Nanobody design against the ribosomal processing protease Prp

The target was Prp, a bacterial ribosomal processing cysteine protease from the Terrabacteria group. Its binding site spanned helices, strands and nearby loops. All structures and outcomes here came from computed predictions of the complex, not from measurement.

Target sequence: MIQIRIREVDGHFIGLHFSGHAGSDEPGRDLICAAISSIAFGTLNALETMKPQQKLSVEENEIDIEVLNPDQVTDTILRTAYIQCETVRDQNQEFIQIKKEKVK

Starting nanobody: QVQLAETGGGLVQPGGARTLSCAASESTSRMVISGWYRQAPGKPRELVAEIFGRGSTKYGDSLKGRFTISRDNAANTVNLQMNNLAPEDTALYYCNAKKLEFGSIYNYWGQGTQVTVSS

Here is the predicted structure of the unmutated complex.
Amino acid sequence: MIQIRIREVDGHFIGLHFSGHAGSDEPGRDLICAAISSIAFGTLNALETMKPQQKLSVEENEIDIEVLNPDQVTDTILRTAYIQCETVRDQNQEFIQIKKEKVK
Amino acid sequence: QVQLAETGGGLVQPGGARTLSCAASESTSRMVISGWYRQAPGKPRELVAEIFGRGSTKYGDSLKGRFTISRDNAANTVNLQMNNLAPEDTALYYCNAKKLEFGSIYNYWGQGTQVTVSS
């Protein structure tokens, strides 16, 4: 199962975390993993291009994005990623869990 | 399969400089992350520097701005400029690249190049 966690402070998205594996097919053939990873790396690339110097981490089964300087642009990028992840999850609910977490 | 080859290691005097180069068998623009790690004897492998696909960089905490990572797309290399080298920088330096294929992240490692800082 893919775990997707959104971190929120005062109504602003400040973090996005991806972990796990869908398990819908073999590695390299898993369309759900391909869809979610495309959203994740598209978001990384958007932040690099438009609002560089955010905290990014990529490991084999884990991607983390932390916004260090939140503004309307970073918030829009992360909210778009969230909506895209929900779009994939809505037809694949057994493989994807999305949680929004309020942090301090 | 991505093959990575490091060059530029060797013996360096304290305070010296050295550039490490990592050549890839595929275009470095196809790697989502390229980087350098190092391992000194008896210590765990540690991050030296990473460069992301759009040019963002990340450095290990102990480097104090002495090291710079860059990508040369024309040469298809990822380079590490090391300045003001000290004995604690003695290690085996490894090139690393991460590639995304069909939803999976694949890690590739070079064989390593030794940098030895001695008086």

The site included Prp's helical Phe41, Asn45 and Glu48 and its strand residues Leu56 and Val58. Each candidate was built on the running best, initially the starting nanobody. Below, substituted residues are the nanobody's and their contact partners are Prp's, numbered sequentially along each chain.

The first candidate had tyrosine in place of both Phe52 and Ser56, and tryptophan in place of Lys98. Phe52 had rested against Glu48 and Leu56, Ser56 had hydrogen-bonded to Glu48, and Lys98 had touched Val58. Against Prp, it was predicted to perform far worse than the running best. No reliable pose emerged, possibly because the larger rings crowded the interface.

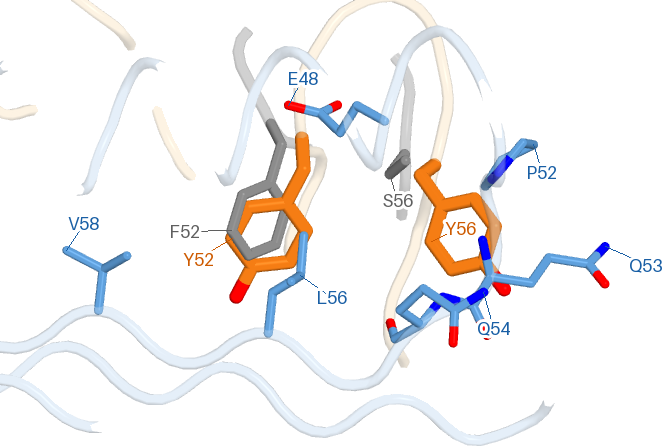
Tyr52 and Tyr56 overlaid on the earlier pose near Prp's Glu48 and Leu56, with old side chains gray, new ones orange and target residues blue. The close-ups each come from a single predicted structure, whose polar contacts are dashed; some don't hold up in repeat predictions, and the text doesn't count them.

Next came lysine in place of Ser56, alanine in place of Phe102 and valine in place of Ser104. Ser56 had bonded to Glu48, while the other two lay by Gly28. With these substitutions, the modelled interaction was severely undermined. Placement became uncertain, and losing the hydroxyl beside Glu48 may have contributed.

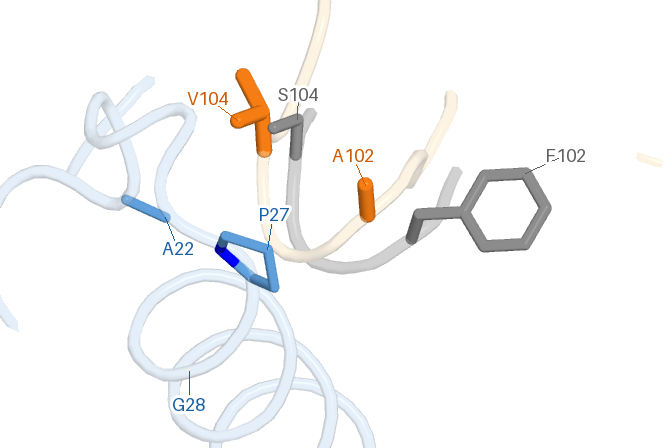
Ala102 and Val104 near Prp's Pro27 and Gly28.

Aspartate in place of Phe52, lysine in place of Arg54 and glutamate in place of Lys98 changed residues touching Leu56, Asn45 and Val58, respectively. Compared with the running best, the prediction was far worse. It gave no dependable pose, perhaps because aspartate faced Prp's acidic Glu48.

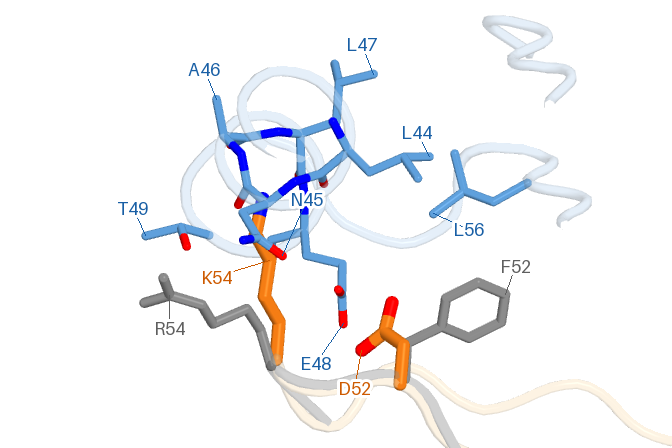
Asp52 and Lys54 overlaid on the earlier pose near Prp's Asn45, Glu48 and Leu56.

Leucine in place of Gly53 came with asparagine in place of both Arg54 and Ser56. The glycine had grazed Glu48, and the others had hydrogen-bonded to it. This variant was expected to lose much affinity. No trustworthy contacts remained to show why.

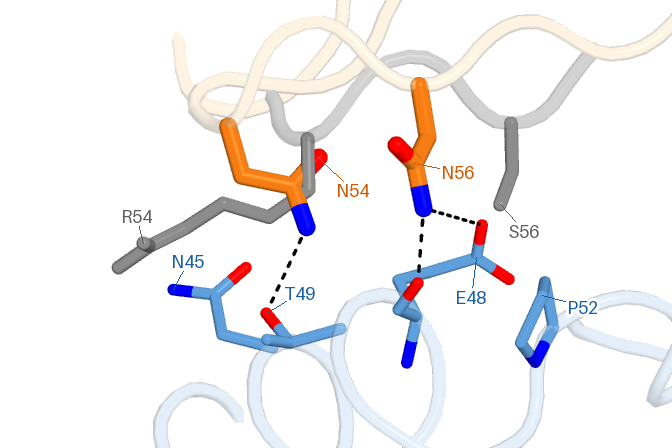
Asn54 and Asn56 near Prp's Asn45 and Glu48.

Arginine in place of Ile33, asparagine in place of Gly53 and leucine in place of Gly55 altered a Val58 contact and two glycines beside Glu48. When they entered the running best, predicted binding declined sharply. The pose was unresolved; a charge may suit Prp's nonpolar Val58 poorly.

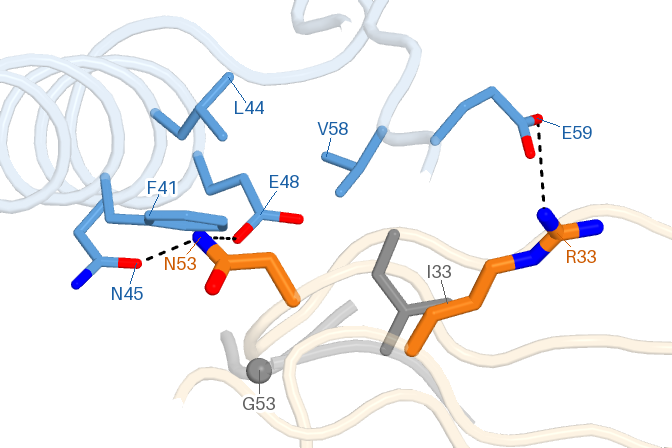
Arg33 and Asn53 near Prp's Glu48 and Val58.

Another candidate had glycine in place of Arg54, arginine in place of Lys58 and tyrosine in place of Phe102. Arg54 had leaned on Asn45 and Glu48, Lys58 had brushed Leu56 and Ser57, and Phe102 had met Gly28. It performed far worse in the model. No clear pose formed, and glycine plausibly sacrificed packing against the helix.

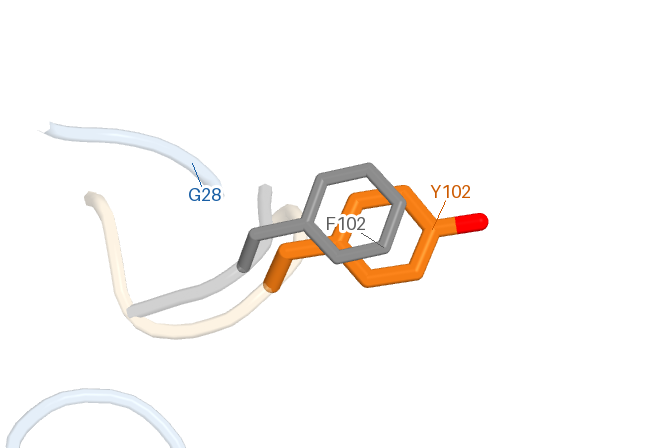
Tyrosine in place of Phe102 near Prp's Gly28.

Alanine in place of Gly55 accompanied arginine in place of Ser104 and aspartate in place of Tyr106. Gly55 had a backbone bond to Glu48, Ser104 skimmed Pro27 and Gly28, and Tyr106 lacked a steady partner. Together they weakened the predicted interaction. An uncertain pose left the cause open.

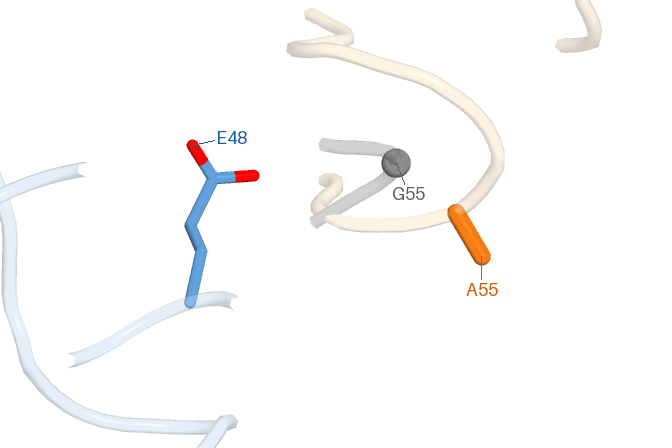
Ala55 overlaid on the earlier pose near Prp's Glu48.

Lysine in place of Arg54 returned with phenylalanine in place of Ile105 and serine in place of Asn107. Arg54 had met the helix, Ile105 had nestled among Phe41, Glu60 and Ile63, and Asn107 had grazed Glu60. Relative to the running best, the computed result was far worse. No settled pose appeared, and the ring may have fitted isoleucine's space badly.

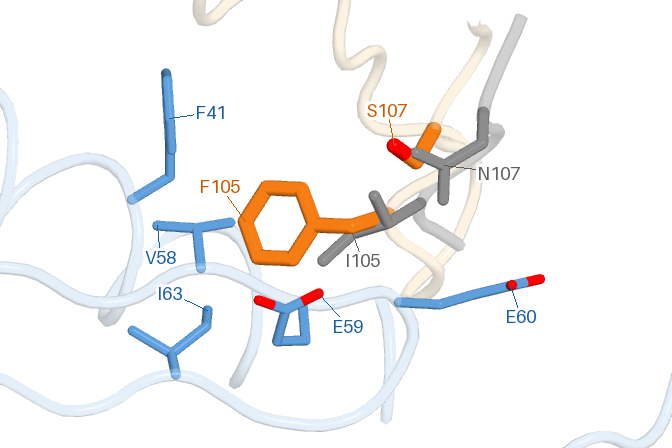
Phe105 and Ser107 near Prp's Phe41, Glu60 and Ile63.

Phenylalanine in place of Arg54, arginine in place of Lys98 and serine in place of Asn107 changed neighbours of Glu48, Val58 and Glu60, respectively. The variant was predicted to lose substantial affinity. Its contacts were too uncertain to explain this.

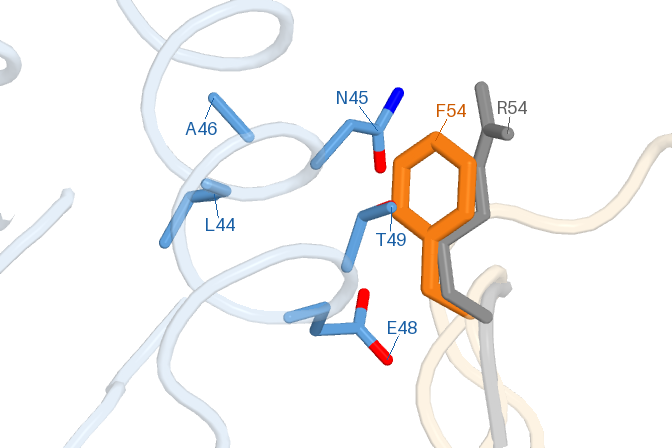
Phe54 overlaid on the earlier pose near Prp's Asn45, Glu48 and Thr49.

Arginine in place of Gly53, tyrosine in place of Arg54 and threonine in place of Ser56 all altered residues around Glu48. Once they were introduced, predicted binding improved, and this became the running best. Tyr54 kept the Asn45 contact and the backbone bond to Glu48, and also reached Thr49. Thr56 preserved serine's hydrogen bonds and added packing against Leu56, probably through its extra methyl group, while Arg53 only skimmed the helix. Elsewhere, the nanobody's Leu100 gained Prp's Ser37, and its Lys98 left Val58. No single substitution could be credited.

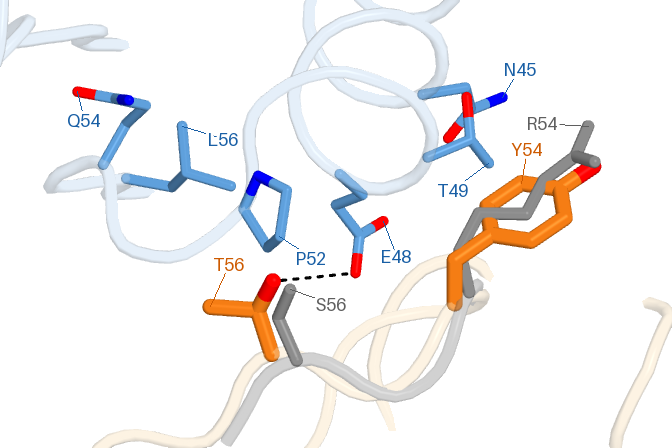
Tyr54 and Thr56 near Prp's Glu48, Thr49 and Leu56.

On that background came arginine in place of Thr56, glutamate in place of Lys58 and leucine in place of Phe102. Thr56 had bonded to Glu48, Lys58 had brushed the strand, and Phe102 had by then only grazed Asp30 and Ala34. Predicted performance against Prp was far worse. The pose was unreliable; arginine probably could not mimic a short hydroxyl side chain.

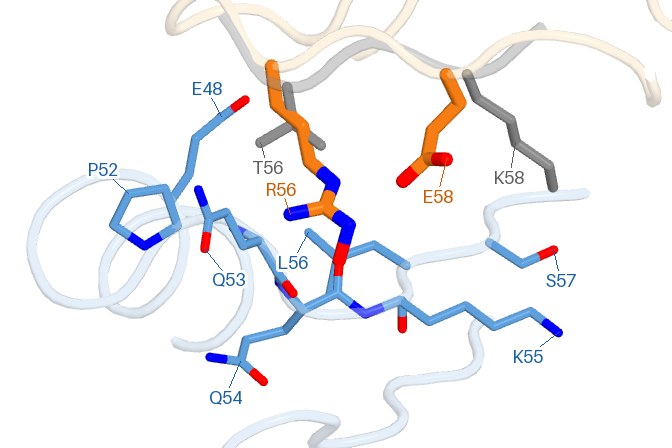
Arg56 and Glu58 near Prp's Glu48, Leu56 and Ser57.

Valine in place of Ile33 joined asparagine in place of both Phe52 and Thr56. Ile33 had touched Val58, and the others Glu48 and Leu56. These changes greatly undermined the computed interaction. Placement was doubtful, possibly from losing the ring against Prp's Leu44 and Leu56.

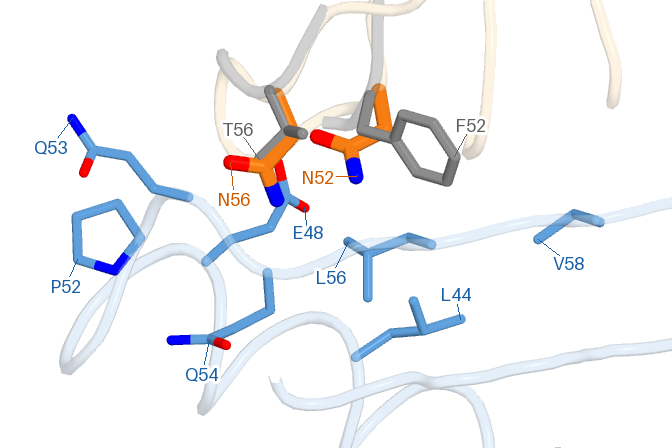
Asn52 and Asn56 overlaid on the earlier pose near Prp's Leu44, Glu48 and Leu56.

Glutamate in place of Tyr54, histidine in place of Lys58 and lysine in place of Phe102 changed a close Glu48 partner and two glancing contacts. Set beside the running best, the prediction was much poorer. No firm pose emerged, perhaps reflecting repulsion between the new glutamate and Prp's Glu48.

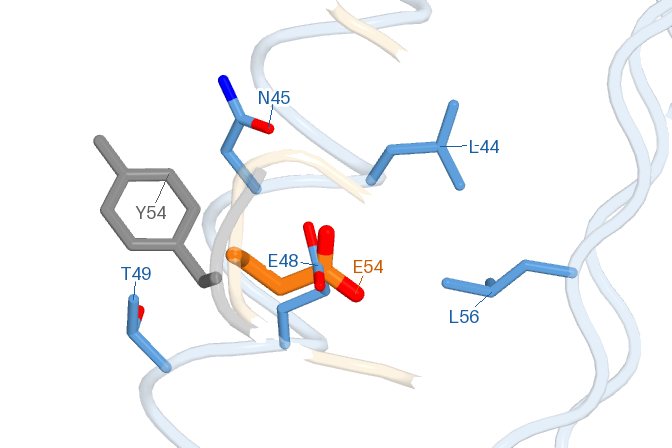
Glu54 overlaid on the earlier pose near Prp's Asn45, Glu48 and Thr49.

Leucine in place of Val32, valine in place of Phe52 and phenylalanine in place of Ile105 followed. Val32 and Ile105 had contacted Phe41, and Phe52 had covered Leu44, Glu48 and Leu56. Expected affinity fell steeply. The pose was undefined, suggesting that hydrophobicity without matching shape was insufficient.

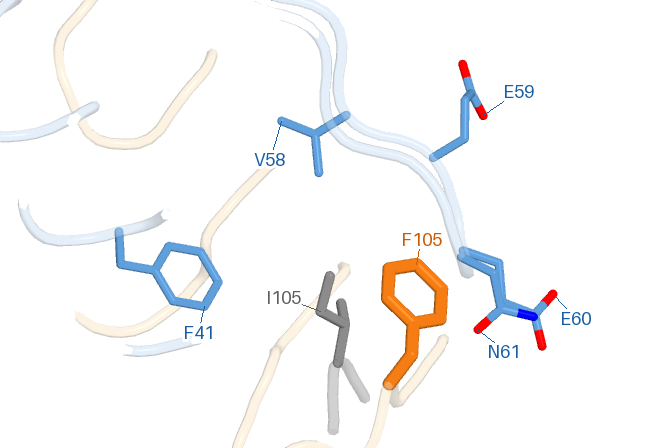
Phenylalanine in place of Ile105 near Prp's Phe41 and Val58.

Asparagine in place of Tyr54 came with valine in place of Leu100 and threonine in place of Ser104. Tyr54 had lain along the helix, Leu100 had met Ser37 and Phe41, and Ser104 had no steady partner. With these introduced, modelled binding declined greatly. No convincing pose remained; the shorter side chains at 54 and 100 may have lacked reach.

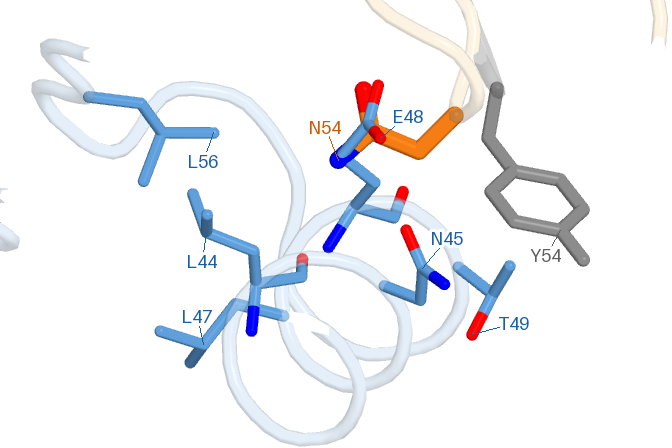
Asn54 overlaid on the earlier pose near Prp's Asn45, Glu48 and Thr49.

Threonine in place of both Phe52 and Ser104 accompanied glutamate in place of Gly103. Phe52 had covered Prp's leucines, Ser104 was free, and Gly103 had skimmed Cys33, Ala34 and Ser37. The candidate was predicted to perform far worse. Its placement was unclear, with lost packing or crowding by glutamate both plausible.

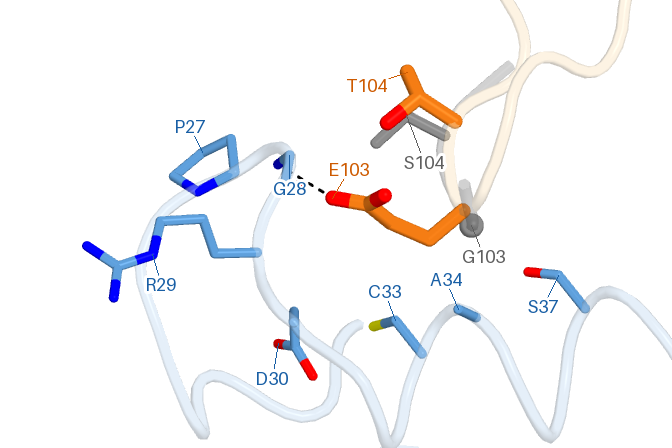
Glu103 and Thr104 near Prp's Cys33, Ala34 and Ser37.

Lysine in place of Arg53, alanine in place of Gly55 and isoleucine in place of Leu100 altered two neighbours of Glu48 and a partner of Ser37 and Phe41. Owing to these substitutions, the predicted interaction weakened. Lys53 and Ala55 kept the earlier contacts, whereas Ile100 held Phe41 but lost Ser37, so its different branching may have mattered.

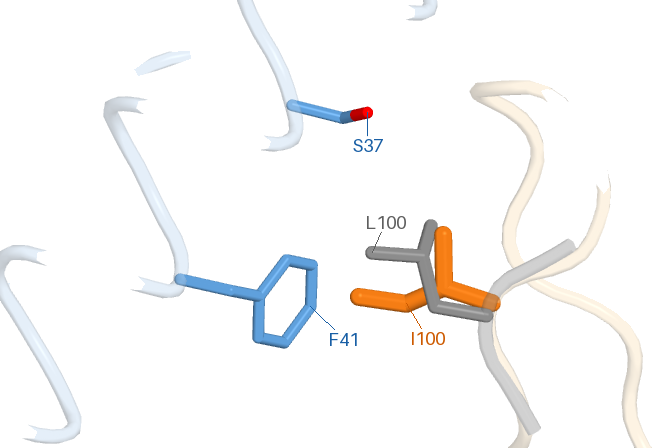
Isoleucine in place of Leu100 near Prp's Ser37 and Phe41.

Valine in place of Ile33 was combined with arginine in place of Ser104 and serine in place of Asn107. Only Ile33 had a steady partner, Val58. Compared with the running best, the prediction was better, and all three were kept. Val33 retained Val58, Arg104 hydrogen-bonded to His21 and lay against it and Pro27, and Ser107 made a backbone bond to Glu60. The nanobody's Lys98 met Val58 and Glu59, although its Phe52 left Glu48 and its Glu50 neared the like-charged Glu59. The added loop contacts probably helped, but each substitution had also appeared in a losing candidate, so context evidently mattered.

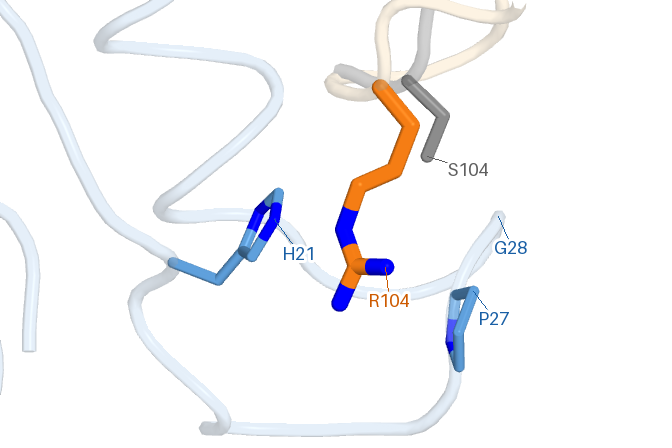
Arginine in place of Ser104 near Prp's His21, Pro27 and Gly28.

That candidate was the overall best, carrying Val33, Arg53, Tyr54, Thr56, Arg104 and Ser107. It was predicted to be far better than the start, with moderate confidence in its interface.

Final nanobody: QVQLAETGGGLVQPGGARTLSCAASESTSRMVVSGWYRQAPGKPRELVAEIFRYGTTKYGDSLKGRFTISRDNAANTVNLQMNNLAPEDTALYYCNAKKLEFGRIYSYWGQGTQVTVSS

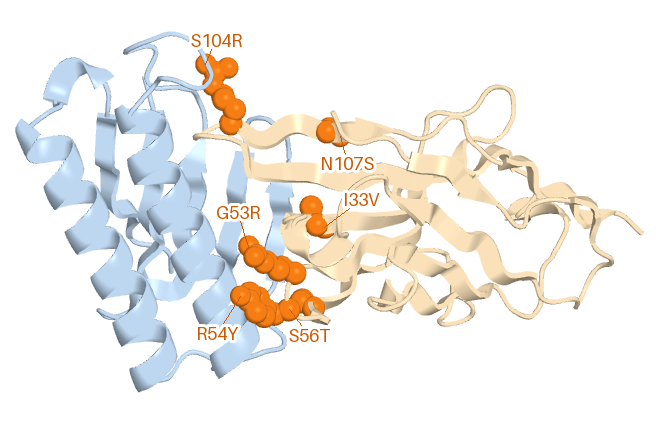
The final complex, with Prp pale blue, the nanobody pale orange and changed side chains as orange spheres.

Because substitutions came in groups, individual preferences remained inferences. The predictions favored a CDR2 loop that held Prp's Glu48 through backbone bonds, with tyrosine at 54, glycine at 55 and a small hydroxyl side chain at 56. They also favored closely fitted nonpolar groups: the nanobody's Val32, Leu100 and Ile105 around Prp's Phe41, valine or isoleucine at 33 against Val58, and Phe52 across Leu44 and Leu56. In the best design, Arg104 and Ser107 added hydrogen bonds to Prp's loops. The predictions disfavored combinations that replaced the nanobody's Phe52, Lys98 or Phe102, put large side chains at 56 or a ring at 105, or brought an acid close to Prp's Glu48.